# Nanobody mutations against a TfoX N-terminal domain-containing protein

Target, from unclassified Candidatus Gracilibacteria: MKNQFPAFLEYFYYDILRDEARFSVKKLFGEWGIFENDKIFAICHDGEIFFRKNKFLDQSQENQFFYFGKGKKVFLPYFRVDEDIFEDFELLEKYISASVENKI

Starting nanobody, numbered sequentially like the target: QVQLVETGGGLVQAGGSLRLSCAASGNIDSIFIMGWFRQAPGKQRELVAAIMYSGVTNYADSVKGRFTISRDNTKGSVYLQMNSLKPEDTAVYYCAANTNRENPFDFDYWGRGTQVTVSS

Folding the sequences together gives this model.
């Protein structure tokens, strides 16, 4: 569904994660949340995946996801990841686990 | 510390209307998003509608055009006008609040729910 599901999210969800019993996606206010067993671990925005804060991420502000609320930037604790981790499932699992377990 | 109390549920025939109300109390200034979720027997809880403090709304596809969410920020109230009701809308409806502006997907306060039953 080209109008309802961004192409990169479709690739990430169906081709990389490939486990609809374990993972889900939800859209809220124009952004896509990505969940493992109802716990959010990532956000997809404009073809990019941002993982919830964990020790493996480059936590510089330039990598930090934000949205506009009342005309101001509101930064969320989600950070851009290098797509190279998607090619290494063992590493990807480490990132997912770290994002799910890190409480904000 | 926010408390949420739903009212307005009940039994209605298909095609009818109901209006749900949710009153928030406590630290209502901390509420960024208010929303309605519903859970039918044997199903997972699902988002029905949500509204930001700014007035921006979000609806589930299954209710678009039939349901309207609105909010009174000064009273800390949220409302769900439900029109053209179908038996599939039968569920316990929960009011929820998000007080964490840094994670709009995290609803951290919940009401006890109100039953909506739509008969055919």
């Amino acid at each position: 569904m080209k109008n309802q599901f961004p192409a990169f999210l479709e690739y990430f969800y169906y081709d990389i994660l490939r486990d609809e019993a374990r993972f889900s996606v939800k859209k809220l206010f124009g952004e896509w949340g990505i969940f493992e067993n109802d716990k959010i671990f990532a956000i997809c925005h404009d073809g990019e995946i941002f993982f919830r804060k964990n020790k493996f991420l480059d936590q510089s502000q330039e990598n930090q996801f934000f949205y506009f609320g009342k005309g101001k930037k509101v930064f969320l604790p989600y950070f851009r990841v290098d797509e190279d981790i998607f090619e290494d499932f063992e590493l990807l699992e480490k990132y997912i686990s770290a994002s799910v377990e890190n409480k904000i | 510390q926010v408390q949420l109390v739903e009212t307005g549920g009940g039994l209605v025939q298909a095609g009818g209307s109901l209006r749900l109300s949710c009153a928030a109390s406590g630290n209502i200034d901390s509420i960024f998003i208010m929303g309605w979720f519903r859970q039918a027997p044997g199903k997972q809880r699902e988002l029905v509608a949500a509204i930001m403090y700014s007035g921006v709304t979000n609806y589930a596809d299954s209710v678009k055009g039939r349901f309207t969410i609105s909010r009174d920020n000064t009273k800390g109230s949220v409302y769900l006008q439900m029109n053209s009701l179908k038996p599939e809308d039968t569920a316990v409806y929960y009011c929820a609040a998000n007080t964490n502006r840094e994670n709009p997907f995290d609803f951290d306060y919940w009401g006890r729910g109100t039953q909506v039953t739509v008969s055919s």

All structures and binding outcomes here were computed, not measured.

## Step 1: N103I/F107S

N103I/F107S lowered predicted affinity. These CDR3 mutations traded an amide for a hydrocarbon and an aromatic ring for a hydroxyl. Neither design docked reliably, so contacts offered no explanation. The starting sequence remained the template, the best design so far.

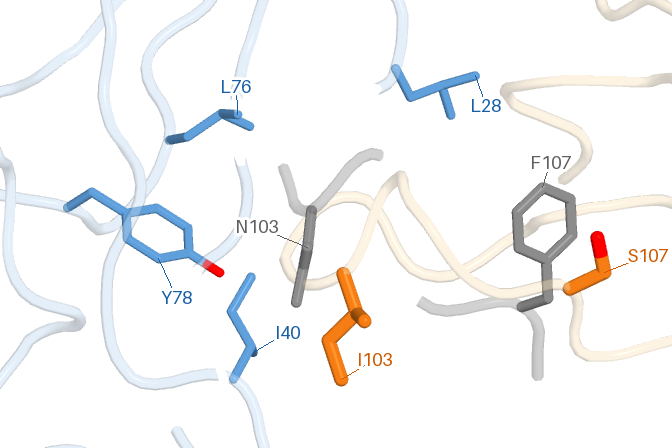
N103I/F107S with target L28, I40, L76 and Y78 (old side chains gray, new ones orange, target residues blue). Here and below, any dashes link polar atoms that lie close in one sampled model; the text counts only contacts that most of the models share.

## Step 2: R101K/F105H

Predicted binding was weaker with R101K/F105H. The pair preserved one positive charge in CDR3 and made a ring more polar. The binding mode remained uncertain, and the template was retained.

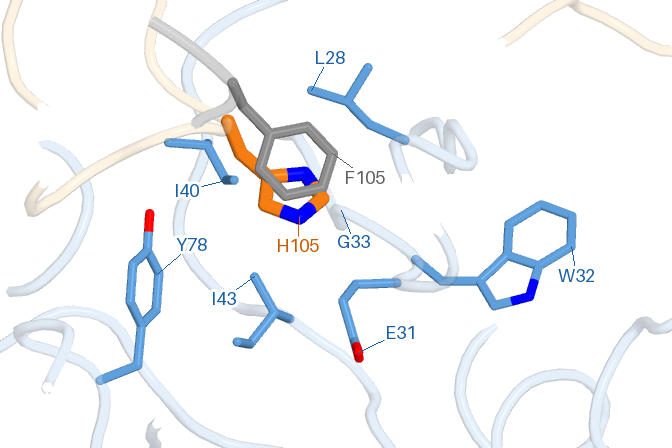
F105H with target L28, E31, W32, G33, I40, I43 and Y78.

## Step 3: Y53Q/F105K

Y53Q/F105K was expected to reduce affinity and was dropped. Aromatic residues in CDR2 and CDR3 gave way to flexible, polar ones, again without a dependable model of the complex.

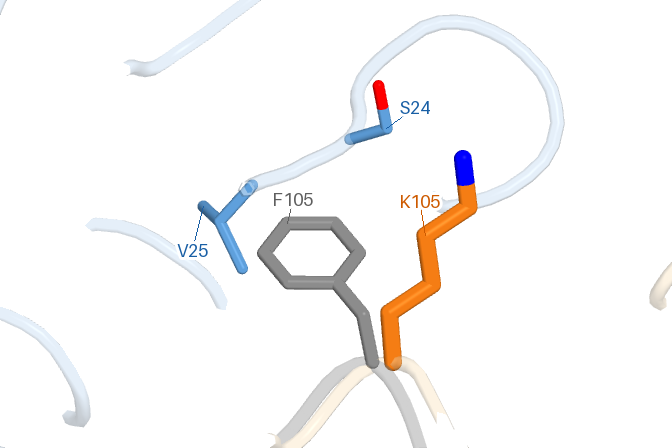
F105K with target S24 and V25, the old binder overlaid on the new pose.

## Step 4: S54R

Predicted affinity decreased with S54R. A long, positively charged side chain in CDR2 left the docking unresolved, so the cause was unclear. Serine was kept.

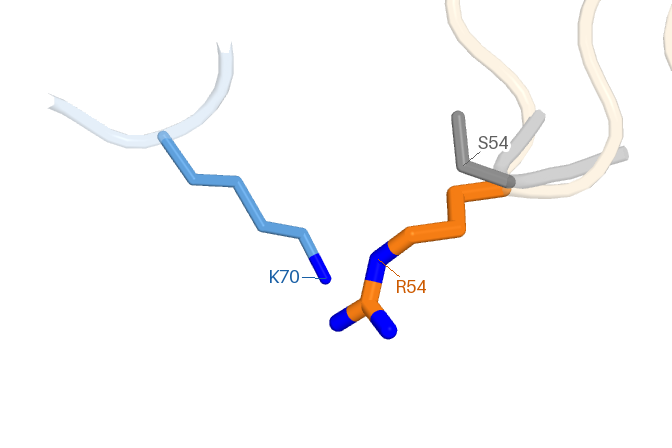
S54R with target K70, the old binder overlaid on the new pose.

## Step 5: R101L/P104M

R101L/P104M was predicted to stabilize the complex and became the template. A well-defined binding mode emerged, with CDR3 residue L101 against target L76 and binder M104 against target F29. Nonpolar side chains plausibly suited these hydrophobic partners, and removing proline may have freed the loop, but the two contributions were not separated.

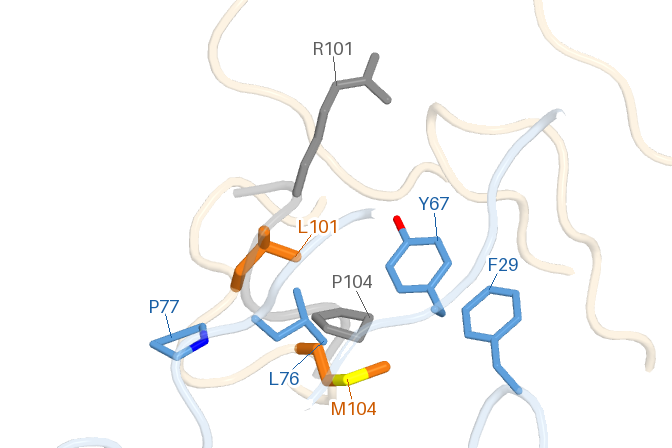
R101L/P104M with target F29, Y67, L76 and P77.

## Step 6: A50L

Predicted affinity was lower for A50L, which was discarded. The methyl group of A50 in CDR2 had rested against target F29. With leucine, the nanobody could no longer be placed confidently, suggesting limited room beside that ring.

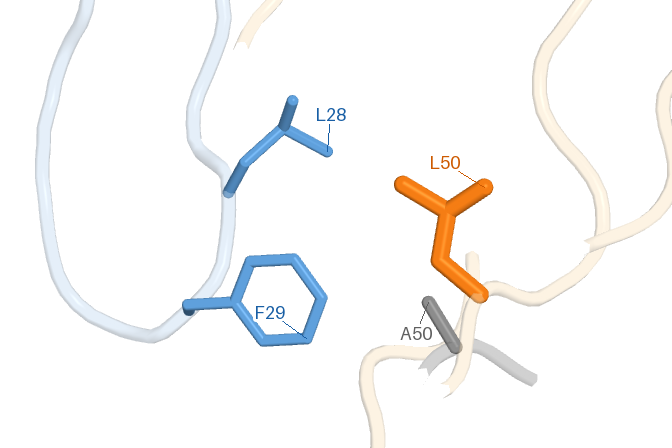
A50L with target L28 and F29.

## Step 7: A50Y

A50Y was predicted to destabilize the complex severely. The still larger tyrosine also left the orientation uncertain, consistent with a tight fit between this position and target F29. Alanine stayed.

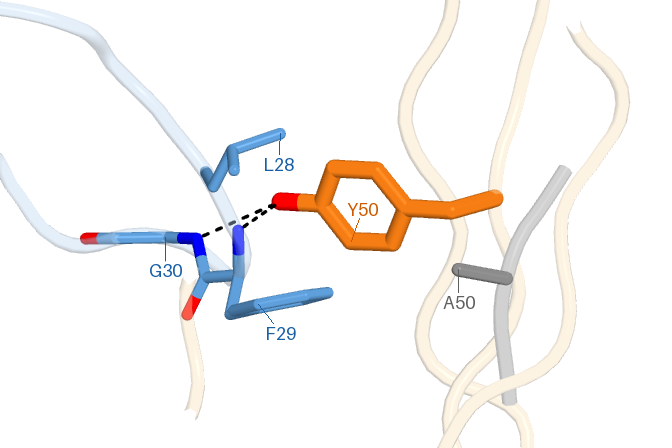
A50Y with target L28, F29 and G30.

## Step 8: S54F/F105T

With S54F/F105T, predicted binding was much weaker, and the template stood. Binder S54 had made no persistent contact, whereas binder F105 had nestled among target K26, K27, L28, E31, G33, F35 and I40. The variant lacked a reliable pose. Threonine probably underfilled that site, although S54F may also have contributed.

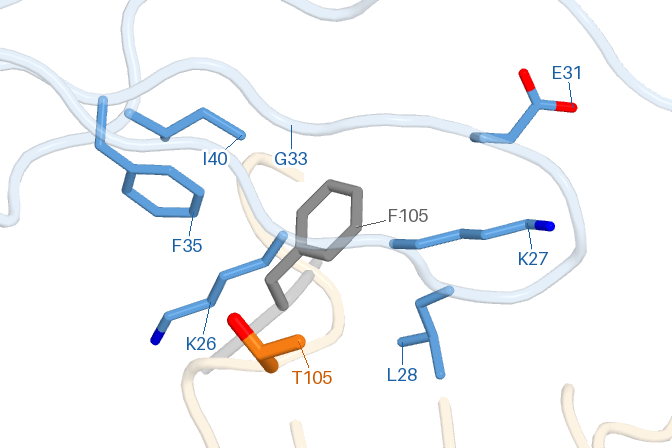
F105T with target K26, K27, L28, E31, G33, F35 and I40, the variant overlaid on the earlier pose.

## Step 9: E102W

E102W left predicted affinity essentially unchanged and was not adopted. In CDR3, E102 had contacted target P77 and I104. Tryptophan kept both, reached target R52 and K53, and added a backbone hydrogen bond to target Y78 and a hydrogen bond to the backbone of target I104. Losing a negative charge near basic residues may have offset these gains.

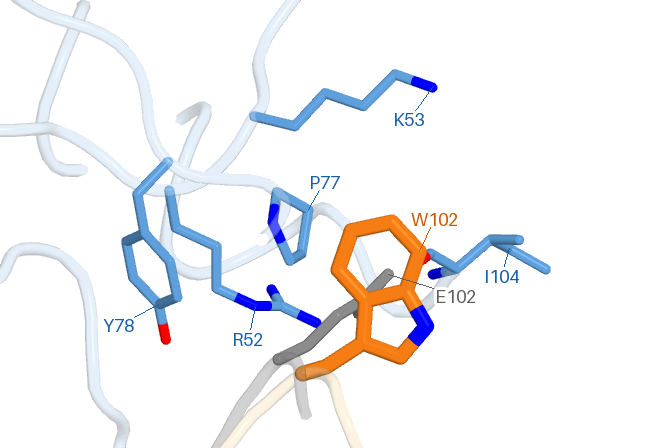
E102W with target R52, K53, P77, Y78 and I104.

## Step 10: I33A/M104E

Predicted affinity fell sharply with I33A/M104E, which was set aside. Binder I33 in CDR1 and M104 in CDR3 had both leaned on target F29, and the variant had no settled orientation. Shortening one side chain and charging the other likely eroded the hydrophobic cover around that ring.

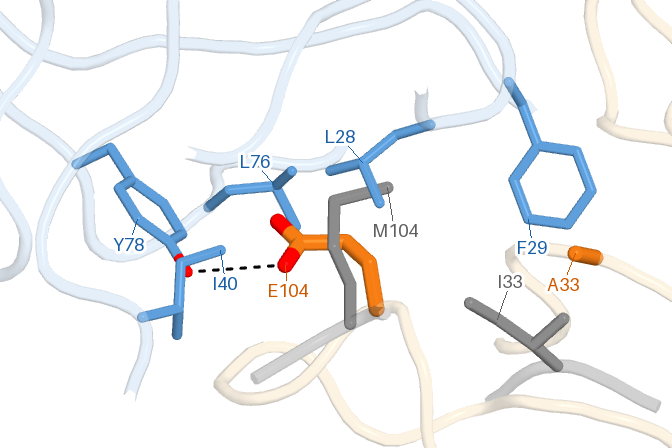
I33A/M104E with target L28, F29, I40, L76 and Y78.

## Step 11: Y53P/E102D

Y53P/E102D was expected to enhance affinity and was carried forward. Binder D102 gave up the glutamate's contact with target P77 but kept target I104, formed a salt bridge with target R52 and made a backbone hydrogen bond to target Y78. Binder P53 grazed target Y67 and K70, where tyrosine had lacked a stable partner, and binder F32 also met target Y67. The shorter acid may have been better placed for charge pairing, though its effect was not isolated.

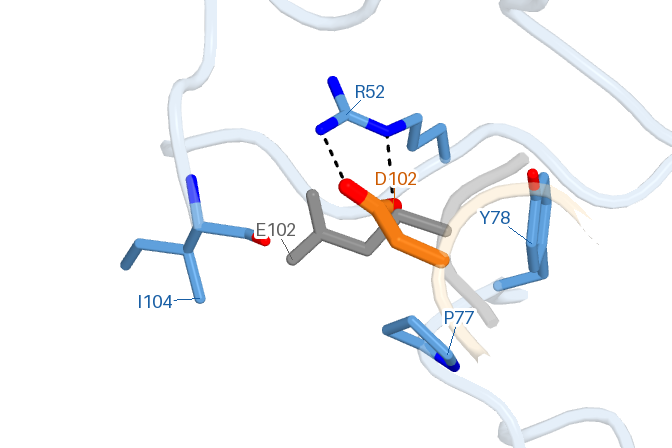
E102D with target R52, P77, Y78 and I104.

## Step 12: L101R/M104P

L101R/M104P greatly reduced predicted affinity, so the template was unchanged. Binder L101 had contacted target L76, and binder M104 target L28 and F29. Restoring the starting residues made the docking uncertain again, supporting the value of the hydrophobic pair without showing which member mattered more.

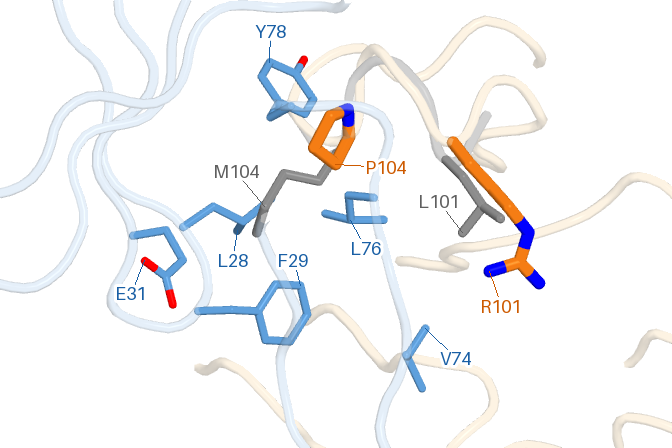
L101R/M104P with target L28, F29, E31, V74, L76 and Y78.

## Step 13: S54I

Predicted affinity increased with S54I, giving a new template. Serine had touched only target G69, while isoleucine also engaged target Y67, F68 and V74, probably burying more nonpolar surface. Other contacts shifted: binder F32 moved from target Y67 to V74, binder M104 moved from target L28 to Y67, and binder L101 lost target L76.

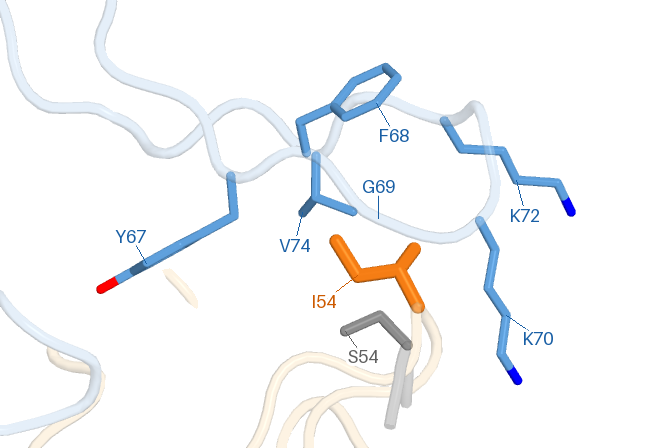
S54I with target Y67, F68, G69, K70, K72 and V74.

## Step 14: N58V/F105I

N58V/F105I made predicted binding far weaker and was rejected. N58 in CDR2 had lain against target L28 and F29, hydrogen-bonding to the latter's backbone, while binder F105 occupied its site between target K26 and I40. No trustworthy pose remained. Valine lacks a hydrogen-bonding side chain and isoleucine lacks a flat ring, so either could have been responsible.

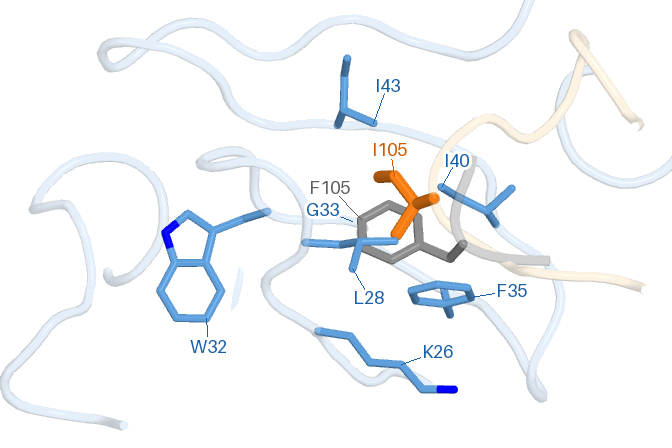
F105I with target K26, L28, W32, G33, F35, I40 and I43.

## Step 15: P53S

Predicted binding was stronger with P53S, which entered the template. Both proline and serine merely brushed target K70, so contacts did not account for the gain. Serine may have relieved a backbone constraint in CDR2.

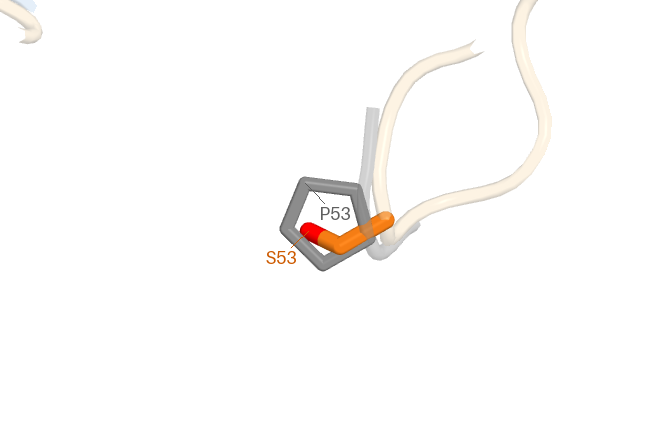
P53S, with no target residue near enough to be drawn.

## Step 16: N58Y/L101I

N58Y/L101I was expected to reduce affinity and was not kept. Binder L101, by then back against target L76, passed that contact to isoleucine. Binder Y58 still met target L28 and F29 but lost asparagine's hydrogen bond to the F29 backbone. That loss was a plausible cause, although the altered branching at position 101 could not be excluded.

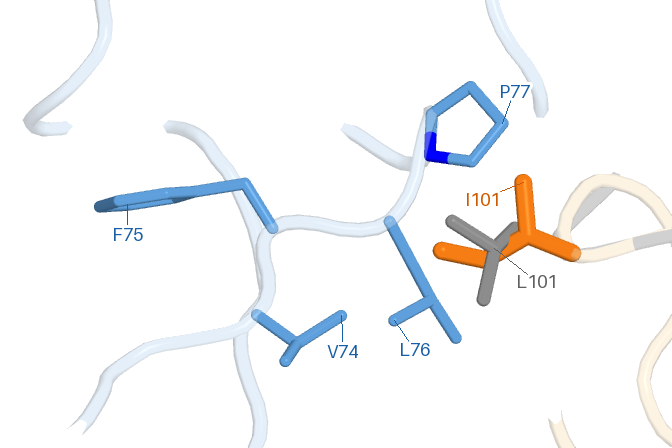
L101I with target V74, F75, L76 and P77.

## Final design and target preferences

The best design came from step 15 and carried Y53S/S54I/R101L/E102D/P104M. Its predicted affinity was far higher than at the start, and its interface was modelled with confidence.

Final sequence: QVQLVETGGGLVQAGGSLRLSCAASGNIDSIFIMGWFRQAPGKQRELVAAIMSIGVTNYADSVKGRFTISRDNTKGSVYLQMNSLKPEDTAVYYCAANTNLDNMFDFDYWGRGTQVTVSS

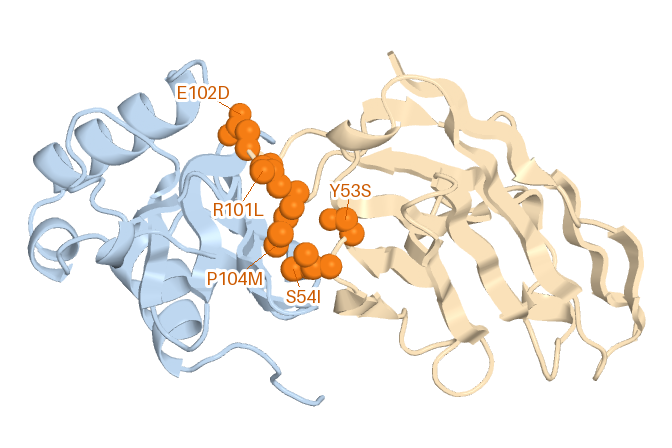
The final complex, with the target pale blue, the binder pale orange and side chains differing from the start as orange spheres.

The predictions favored a largely hydrophobic interface. Target F29 was surrounded by binder I33, A50, M52, V56 and N58, with a small side chain preferred at position 50 and a hydrogen-bonding asparagine apparently useful at 58. Binder F105 sat among target K26, K27, L28, G33, F35 and I40. Every variant replacing it had lower predicted affinity, though each carried a second mutation.

The models also favored nonpolar side chains at binder positions 54, 101 and 104: isoleucine against target Y67, F68, G69 and V74, leucine against target L76, and methionine beside target E31 and Y67. At position 102, aspartate supplied a salt bridge to target R52, while serine was preferred to proline at the peripheral position 53.

Overall, the predictions argued against bulk at binder position 50 and, less directly, against charge at 54, 101 or 104, trimming I33, or giving up the N58 hydrogen bond or the F105 ring.